Client: What is the target, and where does the binder sit?

Consultant: It is a bacterial phosphatidylinositol kinase, or possibly one domain of it. The binder, a nanobody, is modelled against a site made mostly of helices and loops. All structures and binding changes here come from computation, not measurement.

Client: The target sequence is: MNRKGKVFFNGTPAGVIEQNDDGYIFAYDKEYLEDKSSKPISLTLPMRDEPYTSKTIFPFFDGLIPEGWLLDIATNNWKLNPRDRMGLLLAVCGDCIGAVHIEEIKA

The starting nanobody is: QLQLVESGGGLVQAGGSLRLSCTASGSSDAYGWFRQGPGKEREFVASINLITGTIYYVDSVKGRFTISRDNAKNTLYLQMNSLKSEDTAVYYCAAVTFEELRIKFHWGKGTRVTVSS

Here is the predicted structure of the unmutated complex.
């Protein structure tokens, strides 16, 4: 299943996170990279033109998924799969913490 | 639109008790209490999952605060005993819903609790 999320940093579109059959891809938007005031969304994901790839979810994005009481609700009440980290990320991170939020890009 | 209205806040001496209420205009499977003290960020206090019955508390209120629900009145309660000055905050009721494949928080406007020494 191919799923995509638009990643915002401090309200500004910064890039796209994608899950496909081969794993995960994160790429910064060209406009974001060209803005001299832009900062990386994480020290683990420096700004560059080339996409990042990984077989597993990038630690930065995994860290945005809440734990405890909210994860309990998501998995037990709404039957979200706790092993489906991308699904959890897209479901919760419209209102998630701090400087980053994620909006699903629907096909 | 789910609406939440808190009540029951006020001024109380340290060691005293208050019971906060939150009435909801609709239903949700999960509710919580949060608080924001002077100069601090909003923090989690307690939650109740109405489907599983699971209740969580932040460590600083365990044994002193009790979250509960009256389903007939669609009302959430927070019984606060043995209050301390550090409990001074605006207390917010929250409901959590799952809409359009996204988790949404619905917040009340808050009720102020002041604990005097």
């Amino acid at each position: 299943m191919n799923r995509k999320g638009k990643v915002f940093f401090n309200g500004t579109p910064a890039g796209v996170i994608e899950q496909n059959d081969d794993g995960y891809i994160f790429a910064y938007d060209k406009e974001y990279l060209e803005d001299k005031s832009s900062k990386p969304i994480s020290l683990t994901l420096p700004m560059r033109d080339e996409p990042y790839t990984s077989k597993t979810i990038f630690p930065f994005f995994d860290g945005l998924i809440p734990e405890g009481w909210l994860l309990d609700i998501a998995t037990n009440n709404w039957k979200l799969n706790p092993r489906d980290r991308m699904g959890l990320l897209l479901a919760v991170c419209g209102d998630c913490i701090g400087a980053v939020h994620i909006e699903e890009i629907k096909a | 639109q789910l609406q939440l209205v808190e009540s029951g806040g006020g001024l109380v001496q340290a060691g005293g008790s208050l019971r906060l209420s939150c009435t909801a205009s609709g239903s949700s499977d999960a509710y919580g209490w949060f608080r924001q003290g002077p100069g601090k960020e909003r923090e989690f206090v307690a939650s109740i999952n109405l489907i599983t019955g699971t209740i969580y508390y932040v460590d600083s209120v365990k044994g002193r605060f009790t979250i509960s629900r009256d389903n007939a009145k669609n009302t959430l309660y927070l019984q606060m005993n043995s209050l301390k000055s550090e409990d001074t905050a605006v207390y917010y009721c929250a409901a959590v819903t799952f809409e359009e494949l996204r988790i949404k928080f619905h917040w009340g406007k808050g009720t102020r609790v002041t604990v005097s020494s």

Consultant: Numbering runs sequentially along each chain, without an antibody scheme. Mutations are in the nanobody, and the residues they contact are the target's. Each step is compared with the reference, the best design so far.

Client: What about threonine 54 to arginine with valine 96 to isoleucine? Thr54 grazes Asp72, and Val96 rests against Trp69 and Trp78.

Consultant: Predicted binding is unchanged, so the start remains the reference. Arg54 forms a salt bridge with Asp72 and Ile96 keeps both tryptophans, without net benefit.

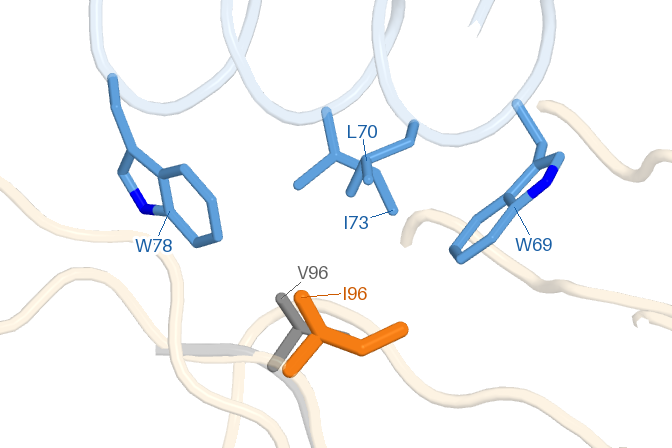
Valine 96 to isoleucine near Trp69 and Trp78, with the old side chain gray, the new orange and target residues blue. Only one of the repeated predictions is pictured each time, with dashes for its possible hydrogen bonds; the text follows the consensus of the predictions, so the two can differ.

Client: And threonine 54 to valine with arginine 102 to lysine? Thr54 skims Asp72; Arg102 hydrogen-bonds to the backbone of target Ile102.

Consultant: The pair is predicted to bind about equally well. Val54 still skims Asp72, and Lys102 only brushes Leu90 and Ala91, suggesting the lost hydrogen bond is worth little.

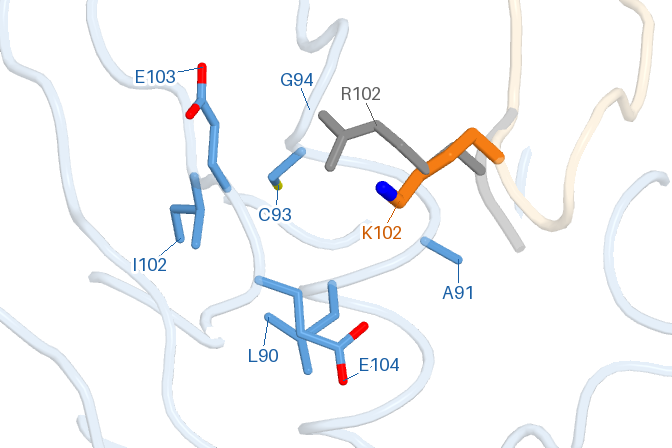
Arginine 102 to lysine near target Leu90, Ala91 and Ile102.

Client: Threonine 52 to aspartate? Thr52 lies against Asn76.

Consultant: No real change is predicted. Asp52 hydrogen-bonds to Asn76, while nanobody Tyr56 replaces Asn49 in bonding to target Asp72, perhaps an even trade.

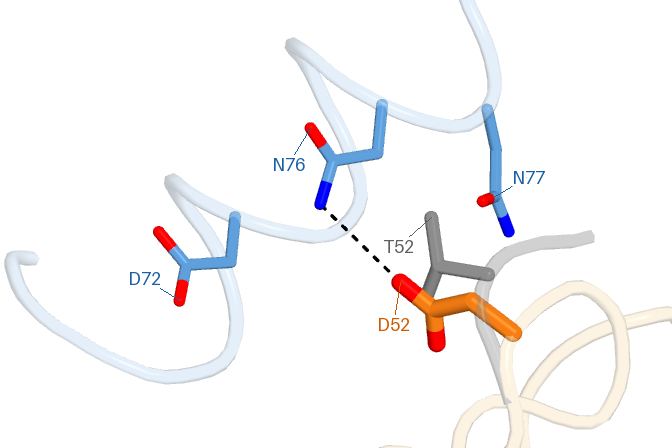
Threonine 52 to aspartate beside target Asn76.

Client: Tyrosine 56 to arginine with phenylalanine 98 to histidine? Tyr56 covers Gly68, Trp69 and Asp72; Phe98 meets Trp78 and Leu80.

Consultant: Predicted binding is reduced, and the nanobody's placement is uncertain. Making two aromatic contacts more polar may be the cost.

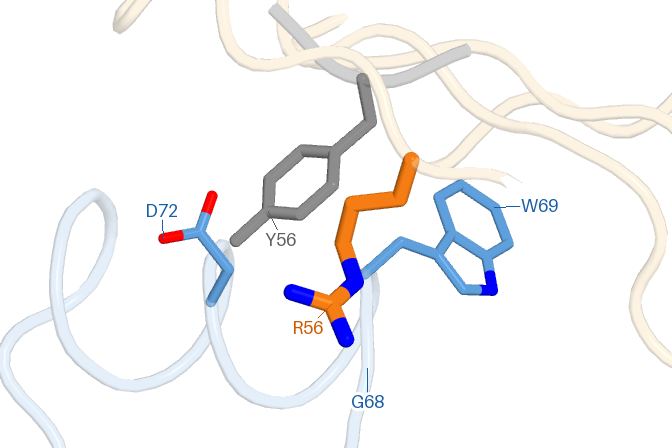
Tyrosine 56 to arginine near target Gly68, Trp69 and Asp72.

Client: Leucine 101 to glycine with arginine 102 to tyrosine? Leu101 hardly reaches Ala91, and Arg102 has its backbone bond to target Ile102.

Consultant: This is predicted to bind better and becomes the reference. Gly101 stays marginal, while Tyr102 lies against Leu90 and Glu104 and hydrogen-bonds to Glu104 and Lys106. A ring with a hydroxyl plausibly suits this mixed surface, though this step cannot separate the mutations.

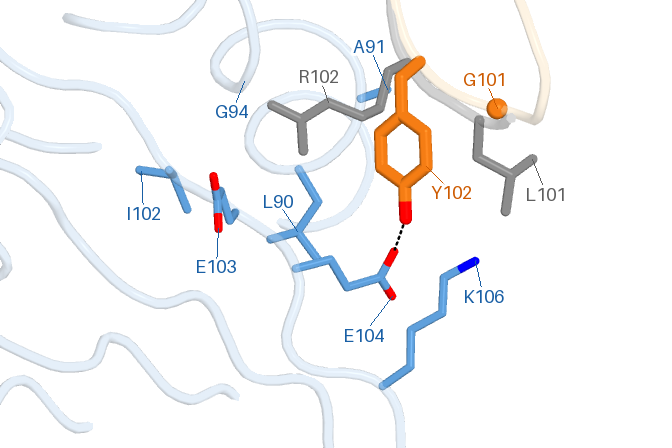
Arginine 102 to tyrosine and leucine 101 to glycine near target Leu90, Glu104 and Lys106.

Client: Asparagine 49 to isoleucine with valine 96 to tryptophan? Asn49 hydrogen-bonds to Asp72 and Asn77 and touches Ile73; Val96 meets Trp69 and Trp78.

Consultant: Predicted binding is greatly reduced, with no reliable arrangement. Isoleucine cannot make those side-chain bonds, and tryptophan may be too bulky; either could be responsible.

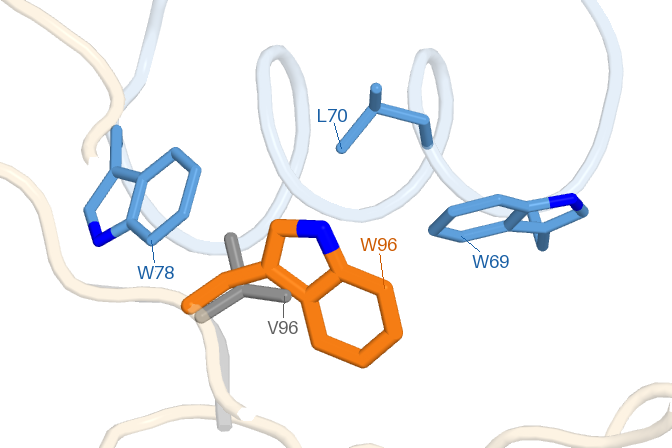
Valine 96 to tryptophan near target Trp69, Leu70 and Trp78.

Client: Tyrosine 102 to proline? The tyrosine engages Leu90, Glu104 and Lys106.

Consultant: That is predicted to bind worse. Pro102 merely grazes Leu90 and Ala91, probably lacking the reach and hydroxyl to replace tyrosine.

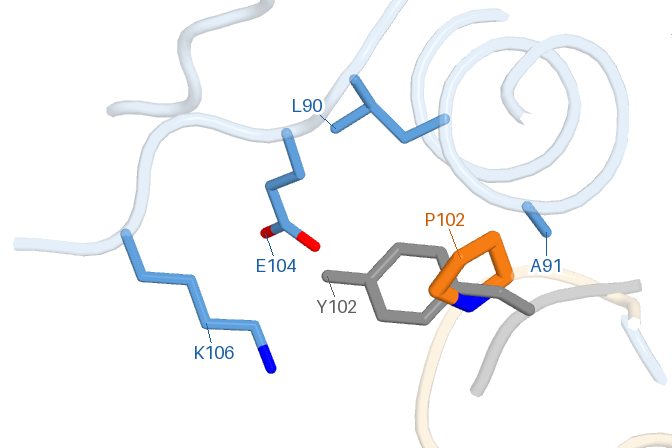
Tyrosine 102 to proline near target Leu90 and Glu104.

Client: Threonine 54 to tyrosine, where Thr54 just reaches Asp72?

Consultant: Predicted binding holds steady, and the reference stays. Tyr54 makes fuller contact with Asp72, but this position seems to matter little.

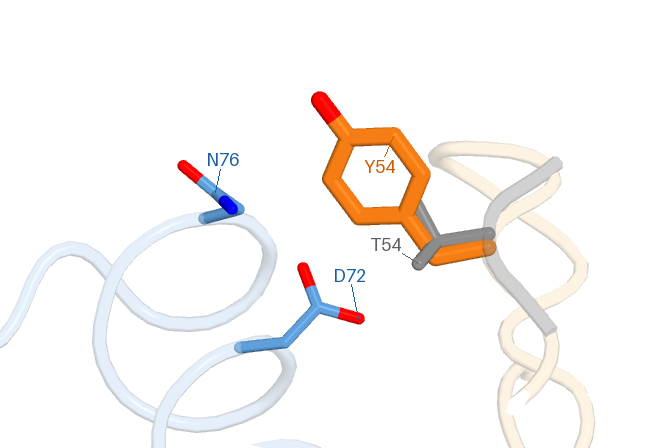
Threonine 54 to tyrosine near target Asp72 and Asn76.

Client: Glycine 101 to arginine? Gly101 has only faint contact with Ala91.

Consultant: It leaves predicted binding unchanged. Arg101 forms a salt bridge with Glu104 but sits near positively charged Lys106, so attraction and repulsion may cancel.

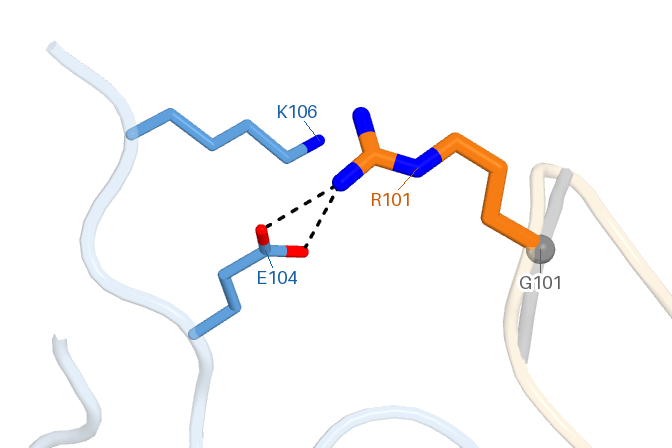
Glycine 101 to arginine near target Glu104 and Lys106.

Client: Threonine 97 to valine? Thr97 brushes Trp78.

Consultant: The prediction is about the same. Similarly sized Val97 also brushes Trp78, so the hydroxyl appears dispensable.

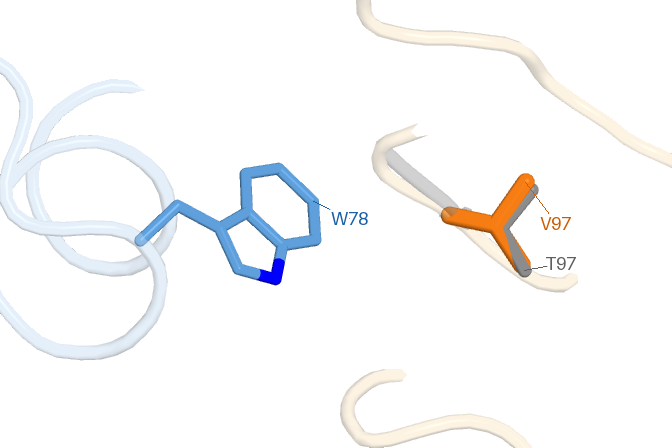
Threonine 97 to valine beside target Trp78.

Client: Aspartate 29 to tyrosine with phenylalanine 98 to isoleucine? Asp29 skims Asn77 and Trp78; Phe98 presses against Trp78 and Leu80.

Consultant: Together they are predicted to bind worse, and the new contacts are uncertain. Losing Phe98's flat ring might hurt, but so might the bulk at 29.

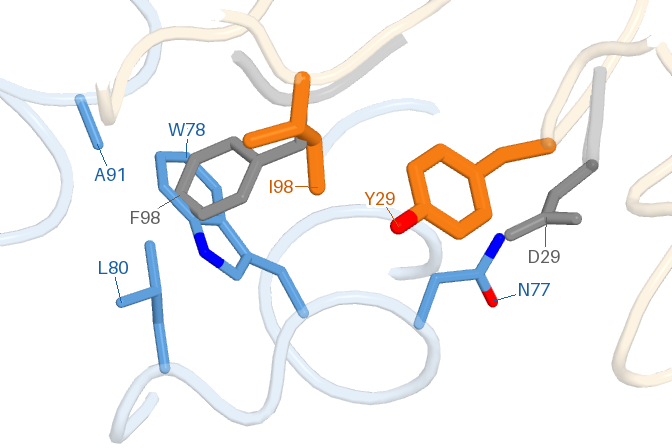
Phenylalanine 98 to isoleucine and aspartate 29 to tyrosine near target Asn77, Trp78 and Leu80.

Client: Aspartate 29 to asparagine with glycine 101 to phenylalanine? Asp29 lightly touches Asn77 and Trp78, as Gly101 does Ala91.

Consultant: Predicted binding is sharply reduced, without a dependable placement. Such slight original contacts do not explain the drop, and neither mutation can be singled out.

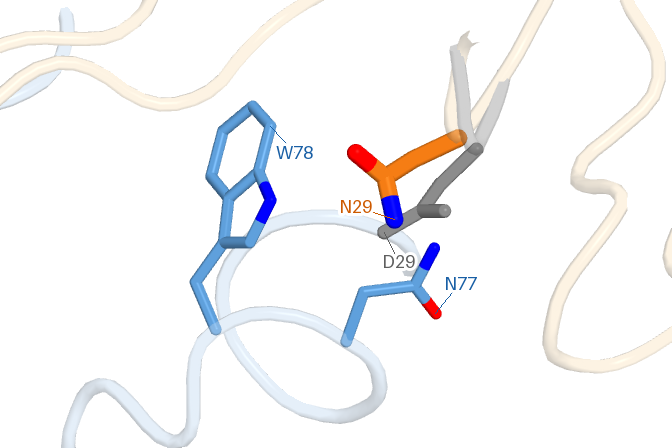
Aspartate 29 to asparagine, overlaid on the reference's pose, near target Asn77 and Trp78.

Client: Isoleucine 103 to methionine? Ile103 nestles against Leu70, Trp78 and Val92, and shares a backbone-to-backbone hydrogen bond with Ala91.

Consultant: Predicted binding is improved, making this the reference. Met103 keeps Trp78, Val92 and the backbone bond, though not Leu70, and nanobody Asp29 gains a hydrogen bond to Trp78. A flexible, unbranched chain may fit this hydrophobic patch more comfortably.

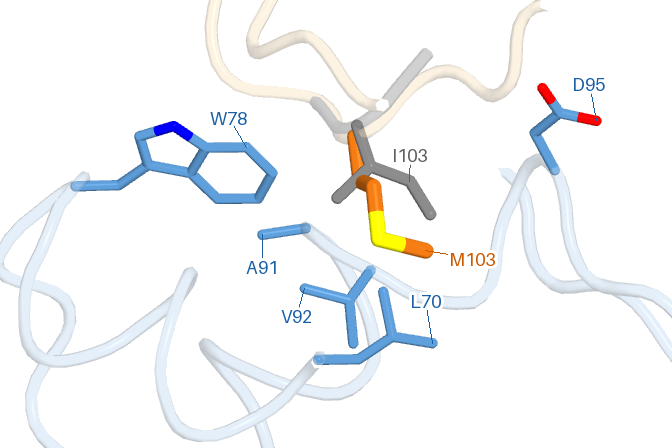
Isoleucine 103 to methionine near target Trp78, Ala91 and Val92.

Client: Methionine 103 to histidine, given those contacts with Trp78, Val92 and Ala91?

Consultant: The variant is predicted to bind far worse. His103 keeps them, adding contact with Asp95 and another bond to Ala91's backbone, while nanobody Phe105 loses Leu70. Placing a polar ring in hydrophobic surroundings may cost more than the additions repay.

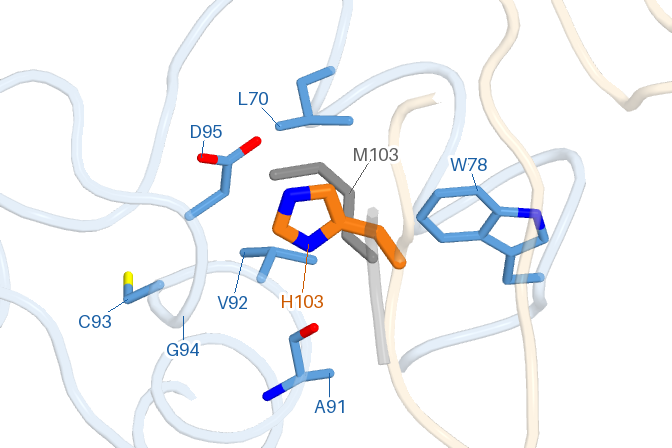
Methionine 103 to histidine near target Trp78, Val92 and Asp95.

Client: Threonine 97 to phenylalanine with methionine 103 to alanine? Thr97 grazes Trp78; Met103 meets Trp78, Val92 and Ala91.

Consultant: Here predicted binding is reduced, although both positions keep their partners. Alanine probably fills the patch less well, but Phe97 could contribute to the loss.

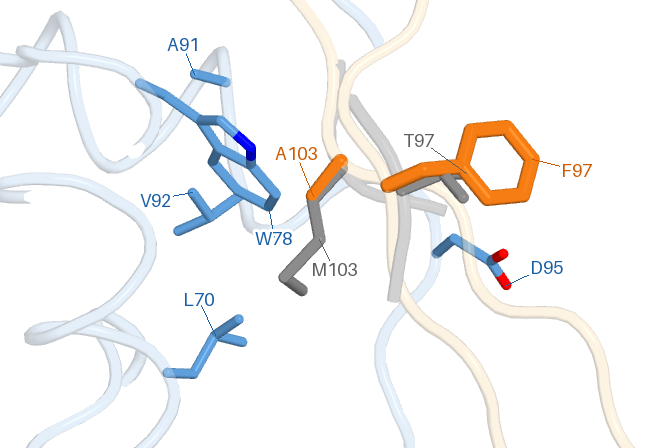
Methionine 103 to alanine and threonine 97 to phenylalanine near target Trp78 and Val92.

Client: Tyrosine 102 to arginine, the starting residue? Tyr102 now contacts Leu90 and Glu104, hydrogen-bonding to the latter.

Consultant: Reverting is predicted to bind worse. Arg102 scarcely reaches Leu90 and Ala91. Since Gly101 remains, this supports tyrosine's own contribution to the earlier paired gain.

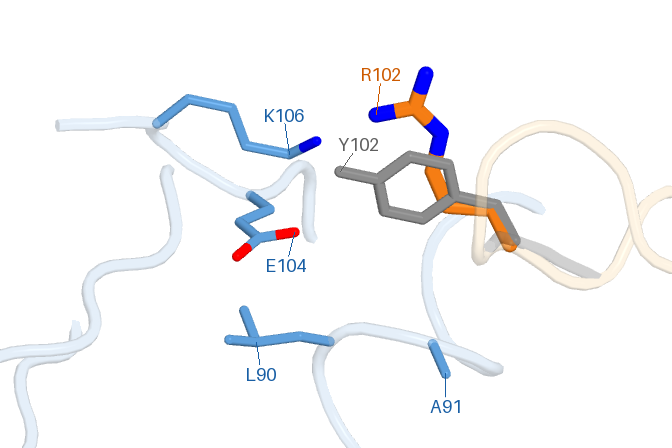
Tyrosine 102 to arginine near target Leu90, Ala91 and Glu104.

Client: Tyrosine 56 to isoleucine? Tyr56 spans Gly68, Trp69 and Asp72.

Consultant: This reduces predicted binding. Ile56 retains Gly68 and Trp69 but loses Asp72, suggesting that a shorter hydrophobic chain covers too little of the helix.

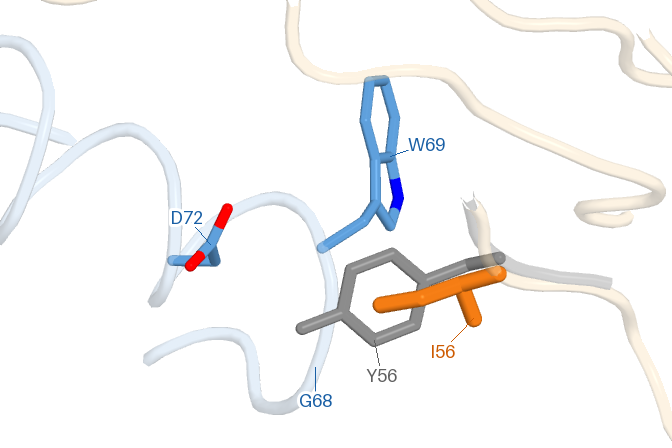
Tyrosine 56 to isoleucine near target Gly68, Trp69 and Asp72.

Client: And tyrosine 56 to arginine alone, from those same contacts?

Consultant: It too is predicted to bind worse. Arg56 keeps Gly68 and Trp69 and forms a salt bridge with Asp72, which loses its hydrogen bond to nanobody Asn49. Charge pairing apparently cannot replace the aromatic ring.

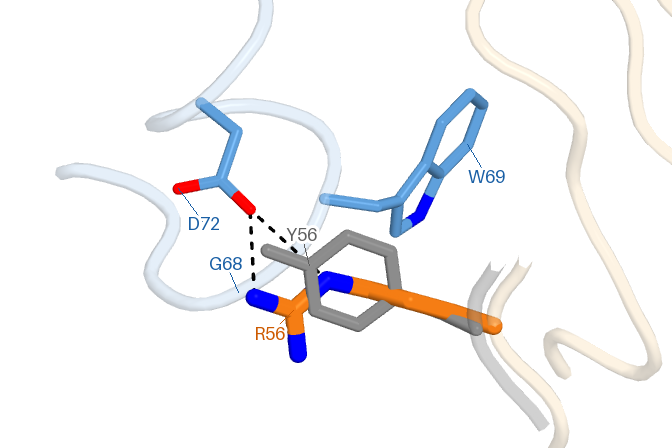
Tyrosine 56 to arginine beside target Gly68, Trp69 and Asp72.

Client: Valine 96 to methionine? Val96 now touches Trp69, Leu70 and Trp78.

Consultant: Predicted binding is improved, and this becomes the reference. Met96 keeps both tryptophans but not Leu70. Nearby, nanobody Met103 gains Leu70, Phe105 trades Leu70 for target Ile97, and Asp29 loses its bond to Trp78. Methionine's flexibility may let the hydrophobic cluster settle in a way that branched valine and isoleucine do not.

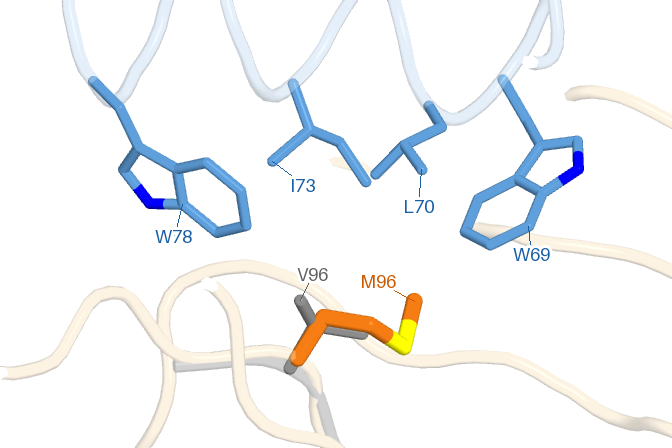
Valine 96 to methionine near target Trp69, Leu70 and Trp78.

Client: Which design is best overall?

Consultant: That one, carrying Met96, Gly101, Tyr102 and Met103. It is predicted to bind far better than the start, with a confidently modelled interface.

Its sequence is: QLQLVESGGGLVQAGGSLRLSCTASGSSDAYGWFRQGPGKEREFVASINLITGTIYYVDSVKGRFTISRDNAKNTLYLQMNSLKSEDTAVYYCAAMTFEEGYMKFHWGKGTRVTVSS

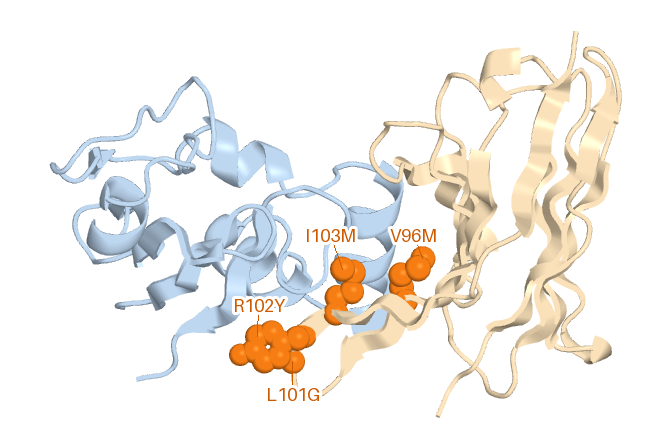
The final complex, with the target pale blue, the nanobody pale orange and side chains that differ from the start as orange spheres.

Client: So what does this target want from a binder?

Consultant: The predictions favor hydrophobic cover over target Trp69, Leu70, Trp78 and Val92, with flexible methionines at nanobody positions 96 and 103, flanked by Phe98 and Phe105. They favor tyrosines at 56 and 102, where nonpolar surface adjoins target Asp72 and Glu104 respectively. The best design also keeps nanobody Asn49's hydrogen bonds, although neither Asn49 nor Phe98 is varied alone.

Nanobody positions 54 and 97 look tolerant of some change, and added salt bridges bring no predicted gain. The predictions argue against histidine at 103 and against replacing either tyrosine. Less certainly, because the evidence comes from paired mutations, they disfavor tryptophan at 96, alanine at 103 and replacing Asp29 or Phe98.